Fitting a minibinder to an MmcQ/YjbR family protein

The site on this MmcQ/YjbR family DNA-binding protein poses a chemical problem: charged glutamates and aspartates lie beside alanines, glycines and a leucine. A binder must accommodate acids that prefer water or polar partners while fitting closely against nonpolar surface. All structures and outcomes here are computed rather than measured, with effects judged by comparing modelled interfaces.

Target: MAVIEDVRALGTQLERSYPVYVHGRLKFRVGQIVYVAFSLDESVMGFAFPKEERAALVGGDPRKFQMPSATDLRFNWVHADLASLEPAEARELVVDAWRMVVPQKLARAYDLAHPDGPG

Starting 92-residue binder: RRPRRRFRAMSPAGQRALLRARRRLREGRYDLSDRELRRRYEQWLAALQDSRNPADRELYIYIRAFYHYLRRNPHRKNSHRIIRYKEAFERL

Co-folded model of the target and the binder:
């Protein structure tokens, strides 16, 4: 079961990524782009995720993954119940979200350095 | 409760696409630099995109999502995403 501490370090360690708190909620940003955000009680992780794949993800495991709010449906975004994730799964989702917001060159450099993923 | 009823409800094209997608996943074939593999995915999507069969529509969603994932992640092996897609295709 994942907790926020399982992914917190990635918010700093991924290139160009930094953590911030906005109204008490932890977010990971690249520049001005939020690519991961946590609910105030830290039970839900929102993350950048392709709209093209989102219905399959949510439909495949709706207890684990949920559609975002109606106002966020137009964005590449999805929610996960953090406690339902394995820690390695949660880290994989964070890195996948980060890849969406950095240049391909940085994402490829990360992949070459981590052939088995973030661990 | 087994989801085999969805398979039986698919069109012949849907059933073939599902069985062939399952086979490639079991064989570990995920690399879309293989042009024949890419062409197969595009053929399956084309065969299903206009189907009004609800079981075909569900299959189309999974094949389209997985194809999109593979194009964006050409060198991924054994990710949780690939494991999830394998499980989804086995349940359909």
């Amino acid at each position: 079961m994942a907790v926020i501490e399982d992914v917190r370090a990635l918010g700093t360690q991924l290139e160009r990524s930094y953590p911030v708190y906005v109204h008490g909620r932890l977010k990971f940003r690249v520049g001005q782009i939020v690519y991961v955000a946590f609910s105030l009680d830290e039970s839900v992780m929102g993350f950048a995720f392709p709209k093209e794949e989102r219905a399959a993800l949510v439909g495949g495991d709706p207890r684990k993954f949920q559609m975002p709010s109606a106002t966020d449906l137009r964005f590449n975004w999805v929610h996960a119940d953090l406690a339902s994730l394995e820690p390695a799964e949660a880290r994989e989702l964070v890195v996948d979200a980060w890849r969406m917001v950095v240049p391909q060159k940085l994402a490829r450099a990360y992949d070459l350095a981590h052939p088995d993923g973030p661990g | 409760r087994r989801p085999r009823r969805r398979f039986r409800a698919m069109s012949p094209a849907g059933q073939r696409a599902l069985l062939r997608a399952r086979r490639r996943l079991r064989e570990g074939r995920y690399d879309l630099s293989d042009r024949e593999l890419r062409r197969r995915y595009e053929q399956w999507l084309a065969a299903l995109q206009d189907s009004r069969n609800p079981a075909d529509r569900e299959l189309y969603i999974y094949i389209r999502a997985f194809y999109h994932y593979l194009r964006r992640n050409p060198h991924r092996k054994n990710s949780h995403r690939i494991i999830r897609y394998k499980e989804a295709f086995e349940r359909l």

The binder meets the site mainly through helices 3 and 4. Each trial mutates the best design so far, initially this one, and is compared with it. Residues belong to the binder unless labelled as the target's.

Trial 1. What does A65K+H80S do?

Prediction: The effect is strongly negative, and the model cannot place the binder reliably. A65 in helix 3 lay against target E53, and H80 in helix 4 against target A88, E89 and E92. Lysine may crowd the first spot, or serine may underfill the second.

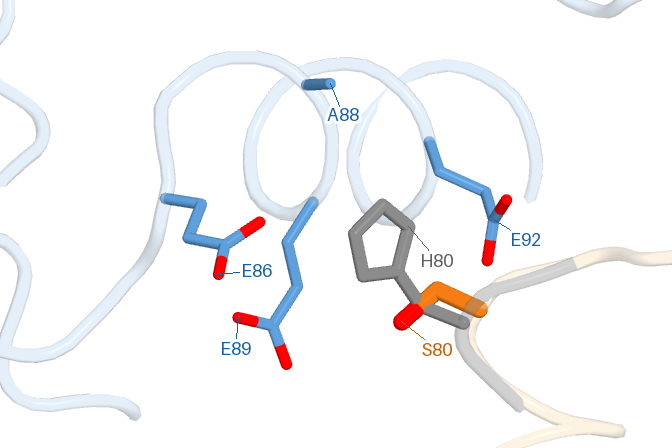
H80S laid onto the earlier pose near target A88, E89 and E92, with old side chains gray, new ones orange and target residues blue. These views use one predicted model apiece and draw its polar contacts as dashes; the text goes by what most predictions agree on, which may be fewer bonds.

Trial 2. How does H68N+R72Q+R81Q+R84F fare?

Prediction: A large negative effect leaves the pose uncertain. H68 hydrogen-bonded to target E53, while in helix 4, R81 formed a salt bridge with target E53 and R84 with target D61 and E89. Removing three arginines, counting the peripheral R72, plausibly suits this acidic surface poorly.

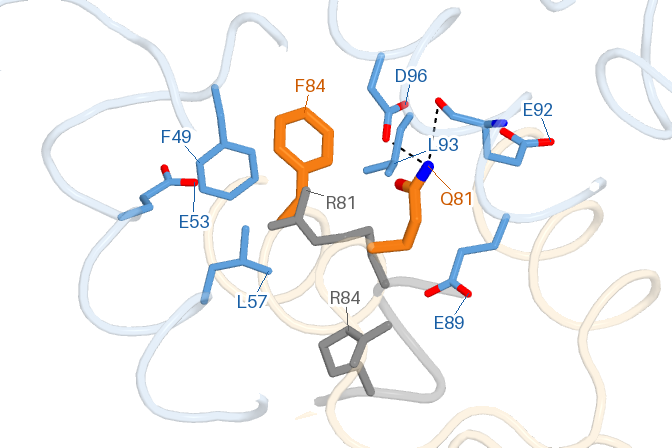
R81Q and R84F beside target F49, E53, L57 and E89.

Trial 3. What follows from N73R+R81P?

Prediction: The result is sharply negative, with no dependable placement. Loop residue N73 only grazed target R99, which an arginine could repel. Proline gives up R81's contacts with target F49 and E53 and may distort helix 4.

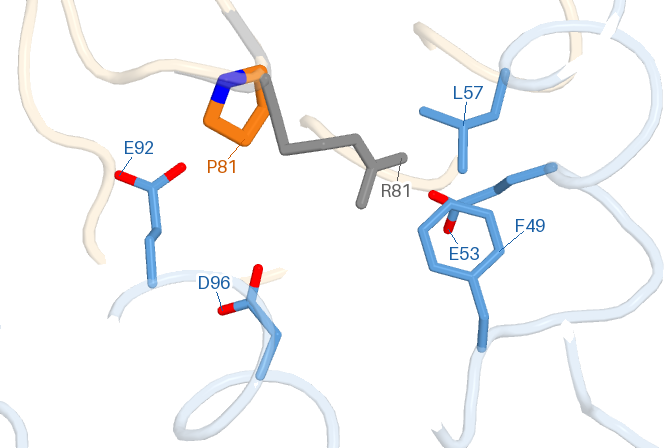
R81P laid onto the earlier pose near target F49 and E53.

Trial 4. What is the effect of I61V+R84D?

Prediction: It is strongly negative, and the docking becomes unclear. Valine shortens a helix 3 side chain that covered target A55 and A56. Aspartate brings negative charge to where R84 paired with target D61 and E89, so repulsion is a likely contributor.

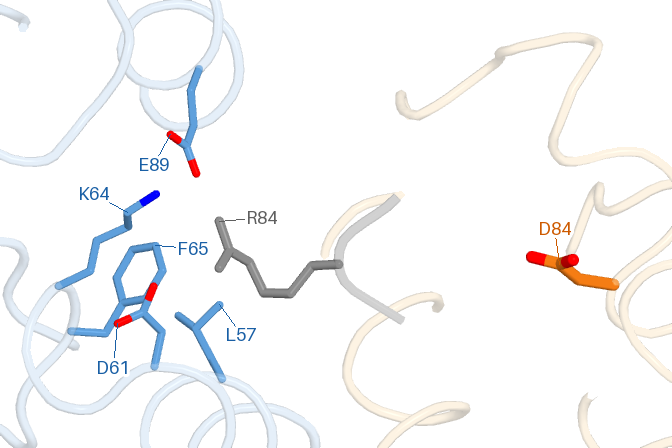
R84D laid onto the earlier pose near target D61 and E89.

Trial 5. How does R64E+Y69W+S79T+R91E compare?

Prediction: The effect is large and negative, without a trustworthy pose. Y69 had a backbone hydrogen bond with target E53, while R64, S79 and R91 brushed target E52, E92 and G60, respectively. Added acids or tryptophan's bulk could be responsible.

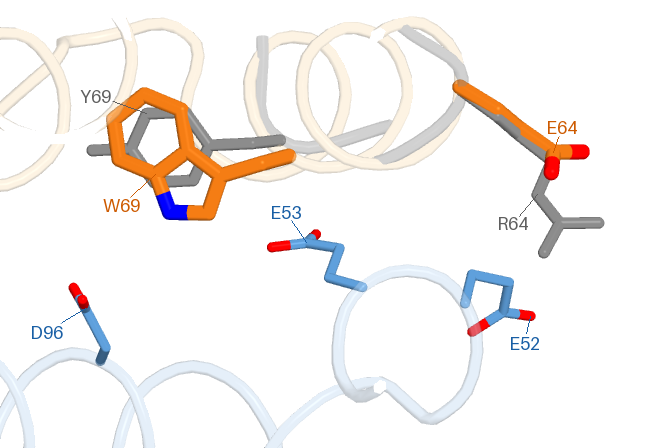
Y69W and R64E laid onto the earlier pose near target E52 and E53.

Trial 6. What happens with D50N+Y62F+R64Y+A65G?

Prediction: The effect is strongly positive, and all four mutations are carried forward. In helix 3, F62 gives up tyrosine's hydrogen bond to the target G60 backbone but covers target A56, G59 and G60. Y64 rests against target E52, which arginine only skimmed. G65 makes little contact, and loop residue N50 none that lasts. R72 gains a salt bridge with target E52, while H68 lets go of target P50 and E53. Glycine may let the helix settle closer, though no mutation is tested alone.

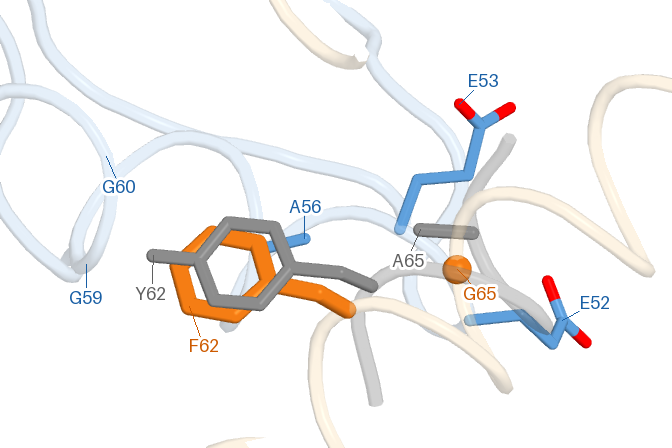
Y62F and A65G beside target E52, E53, A56, G59 and G60.

Trial 7. What does R2L+I61G+R81E+R84L do?

Prediction: A strongly negative effect comes with an unresolved pose. R2 had no lasting target contact, but glycine removes I61's cover of target A55 and A56. R81E puts an acid where arginine paired with target E53 and D96, and leucine cannot replace R84's salt bridge with target E89.

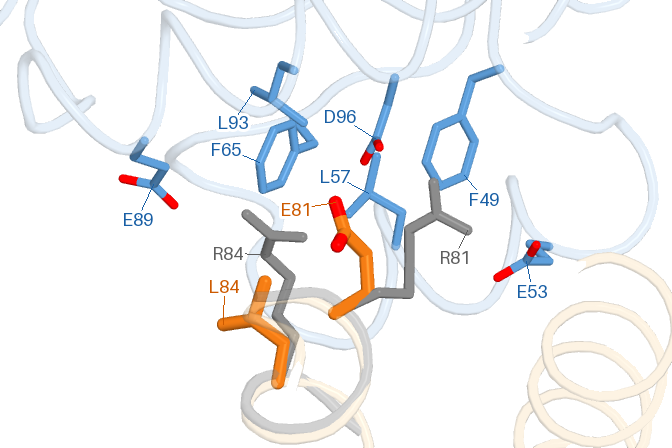
R81E and R84L laid onto the earlier pose near target E53, E89 and D96.

Trial 8. How does H75R+A88I fare?

Prediction: The effect is positive, and both mutations are kept. In helix 4, I88 reaches target G60, where alanine made no steady contact. Loop residue R75 comes near the like-charged target R108, hardly an obvious benefit. Isoleucine covering the exposed glycine is therefore the likelier explanation.

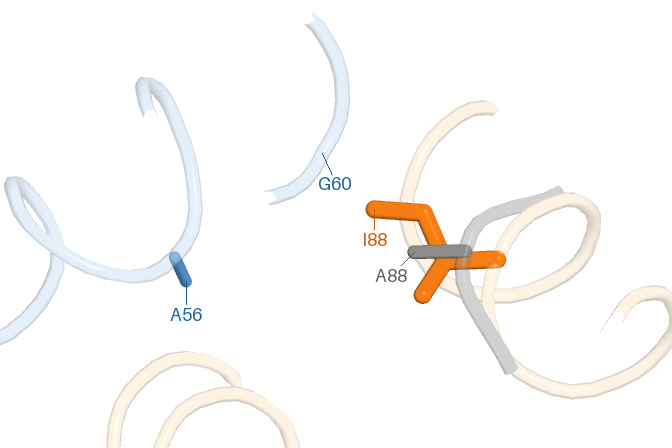
A88I beside target A56 and G60.

Trial 9. What comes of Y41F+Q43E+Q49E?

Prediction: The outcome is negative. These helix 2 positions make no steady target contact before or after. Elsewhere, R72 loses a salt bridge with target E53 and R84 leaves target L57, while H80 gains contacts. The link between these shifts and the mutations is unclear.

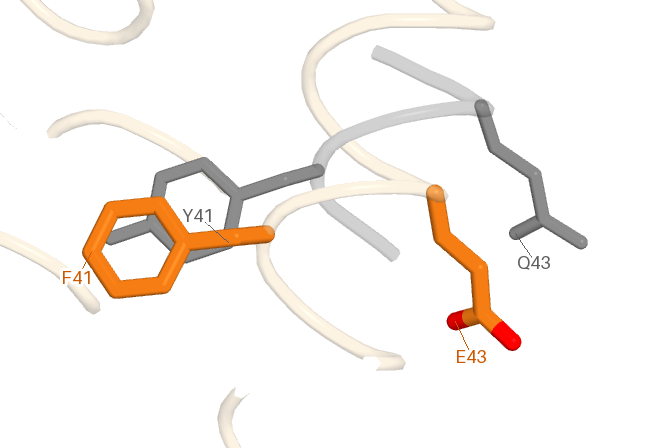
Y41F and Q43E, with no target residue close enough to draw.

Trial 10. What is the effect of R6G+R20E+R24L?

Prediction: It is positive, and all three are carried forward. Loop position 6 and helix 1 positions 20 and 24 have no lasting target contact in either design. R76 gains a salt bridge with target D96 and H80 meets target A88 and E89, while R84 leaves target L57, K64 and F65. Any benefit seems indirect.

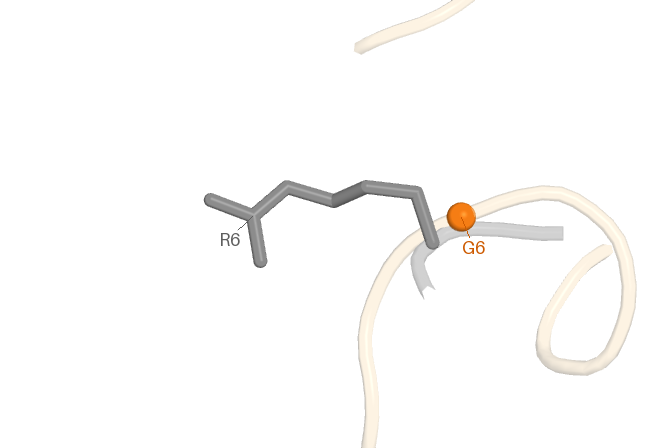
R6G, with no target residue close enough to draw.

Trial 11. How does R81V+Y85Q compare?

Prediction: The pair has a negative effect. Valine loses R81's salt bridge with target E53 and its contact with target L57. Also in helix 4, Y85 hydrogen-bonded to target E53 and lay against target A56, whereas glutamine holds neither. R84 loses its hold on target G60 and D61 too. The shorter side chains probably lack the necessary reach.

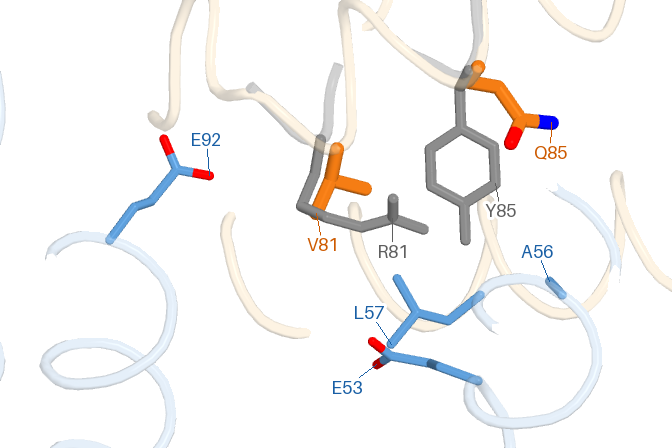
R81V and Y85Q beside target E53, A56 and L57.

Trial 12. What follows from F62K+G65L+R76F?

Prediction: The effect is heavily negative, and no reliable complex emerges. Lysine puts charge where F62 covered target A56, G59 and G60. Leucine may crowd the space near target E53, as lysine may have in trial 1. Phenylalanine forfeits the R76 loop's salt bridge with target D96.

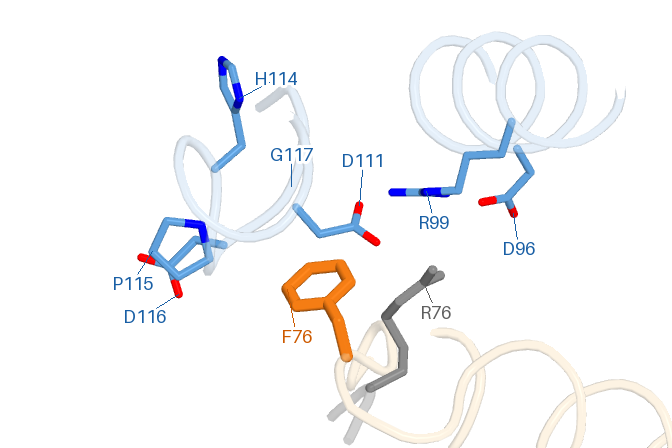
R76F laid onto the earlier pose near target D96 and R99.

Trial 13. What does H68F+N73I+S79E+R84H do?

Prediction: A large negative effect leaves the placement in doubt. H68 touched target E52, and N73 grazed target D96. S79E adds an acid near target E92. Histidine, shorter and mostly uncharged, is unlikely to reproduce R84's salt bridge with target D61 and hydrogen bond to the target G60 backbone.

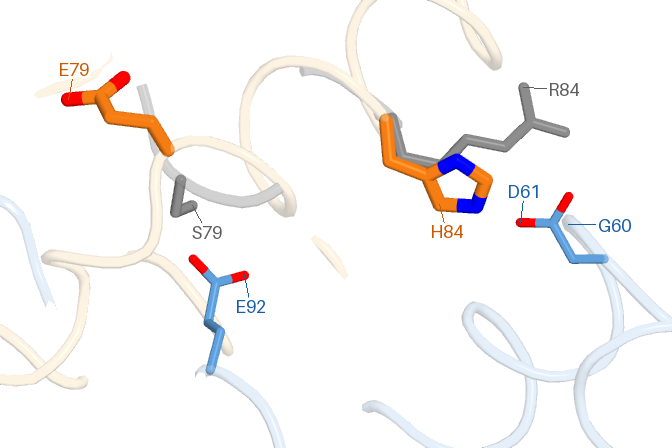
R84H and S79E laid onto the earlier pose near target G60, D61 and E92.

Trial 14. How does F62Y+R81M fare?

Prediction: The effect is about neutral, and the best design so far stays. Y62 keeps phenylalanine's contacts and adds hydrogen bonds to the backbone of target G59 and G60. M81 loses the salt bridge with target E53 but lies against target F49 and L57. A long nonpolar chain may suffice at 81, or a gain at 62 may offset a loss.

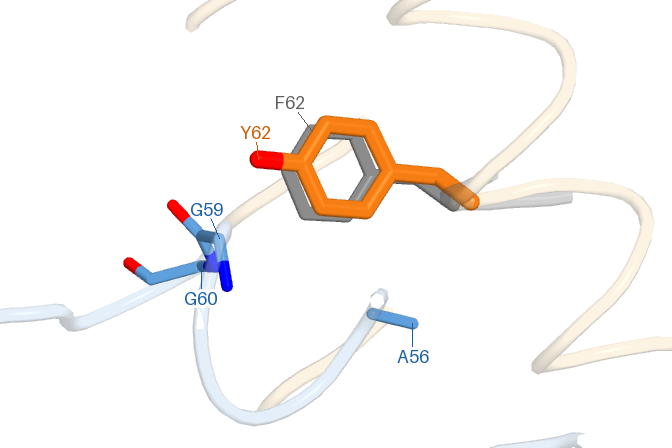
F62Y beside target A56, G59 and G60.

Trial 15. What happens with R5E+F62L+H80K?

Prediction: The result is strongly negative, with no settled pose. R5 had no steady target contact. Leucine lacks F62's flat face for target G59 and G60, and lysine, despite its complementary charge, may fit target A88, E89 and E92 less well than histidine's ring.

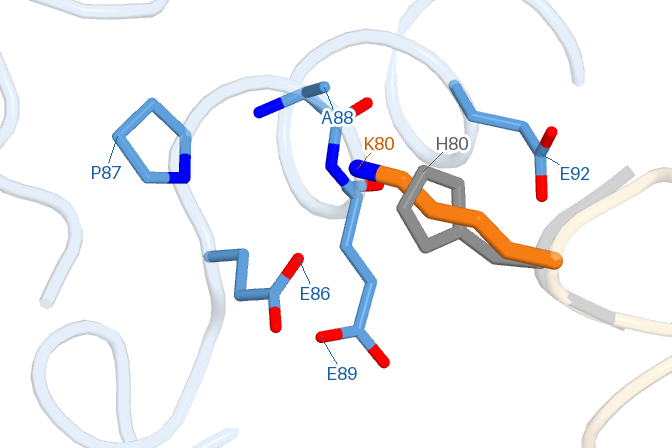
H80K laid onto the earlier pose near target A88, E89 and E92.

Trial 16. What comes of Y64H+S79N+Y85F?

Prediction: The effect is large and negative. H64 still touches target E52 and adds a hydrogen bond to its backbone, while position 79 still only brushes target E92. F85 keeps target A56 but loses target E53. The salt bridges of R81 with target E53 and R76 with target D96 also vanish, although H68 regains target E53. Y85's hydroxyl may help organize this region.

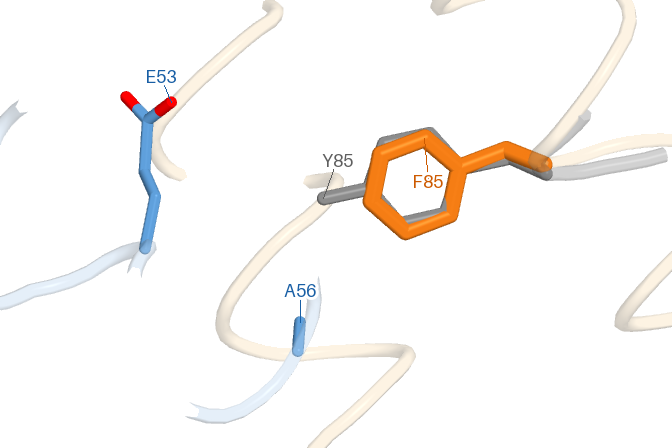
Y85F beside target E53 and A56.

Trial 17. How does S79R+R84E compare?

Prediction: Its effect is strongly negative, and the binder's position is uncertain. R84E turns the partner of target D61 into a like charge, probably causing repulsion. An arginine at 79, near target E92, does not rescue the design.

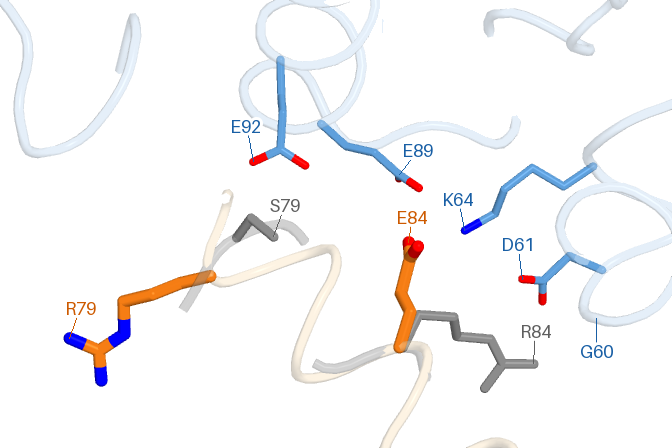
R84E and S79R laid onto the earlier pose near target D61 and E92.

Trial 18. What does H68F+R81K+R84Q do?

Prediction: The mutations have a large negative effect. F68 still touches target E52. K81 retains the salt bridge with target E53 but loses target L57 and E92. Q84 releases target G60 and D61 and merely skims target E89. Keeping a positive charge at 81 is evidently not enough in this combination.

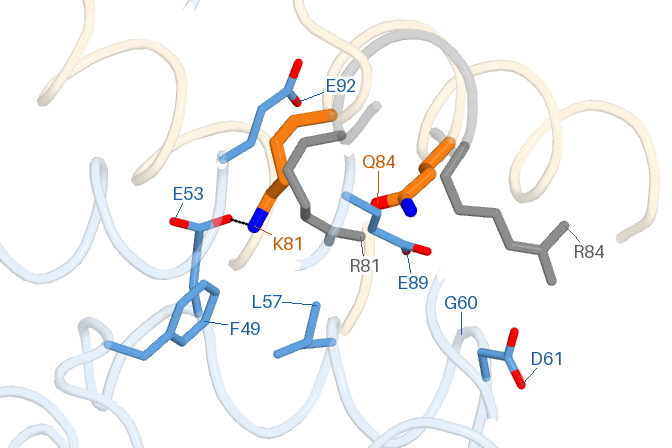
R81K and R84Q beside target E53, L57, G60 and D61.

The best design overall comes from trial 10 and combines the mutations of trials 6, 8 and 10. Its interface is modelled with confidence, and its predicted improvement over the start is large.

Final binder: RRPRRGFRAMSPAGQRALLEARRLLREGRYDLSDRELRRRYEQWLAALQNSRNPADRELYIFIYGFYHYLRRNPRRKNSHRIIRYKEIFERL

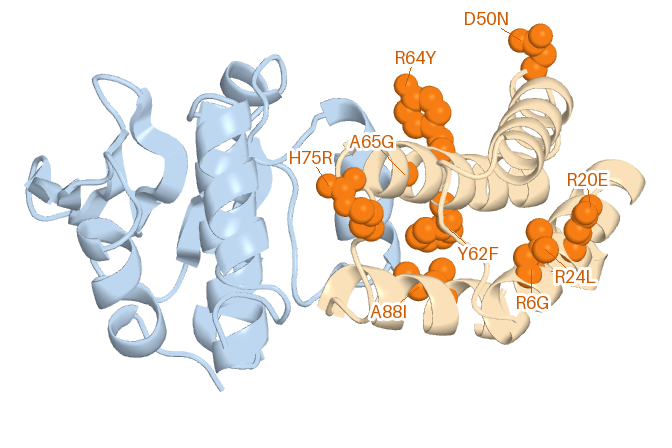
The whole final complex, with the target pale blue, the binder pale orange and side chains that differ from the start as orange spheres.

For this target, the predictions favor nonpolar cover over its alanines and glycines: I61 against target A55 and A56, phenylalanine or tyrosine at 62 over target A56, G59 and G60, and I88 at target G60. They also favor a tiny residue at 65, with Y64, H68 and Y69 lying along target E52 and E53.

The acids are met by R72 at target E52, R76 at target D96, R84 at target D61, H80 at target E89 and E92, and Y85's hydroxyl at target E53. Position 81 appears to need a long side chain that reaches target L57, either arginine or possibly methionine.

The predictions disfavor acids at 81 or 84, bulk at 65, and the loss of the rings at 62 and 80 or the hydroxyl at 85. Every variant replacing R84 fares far worse. Because mutations always come in groups, each of these preferences remains an inference.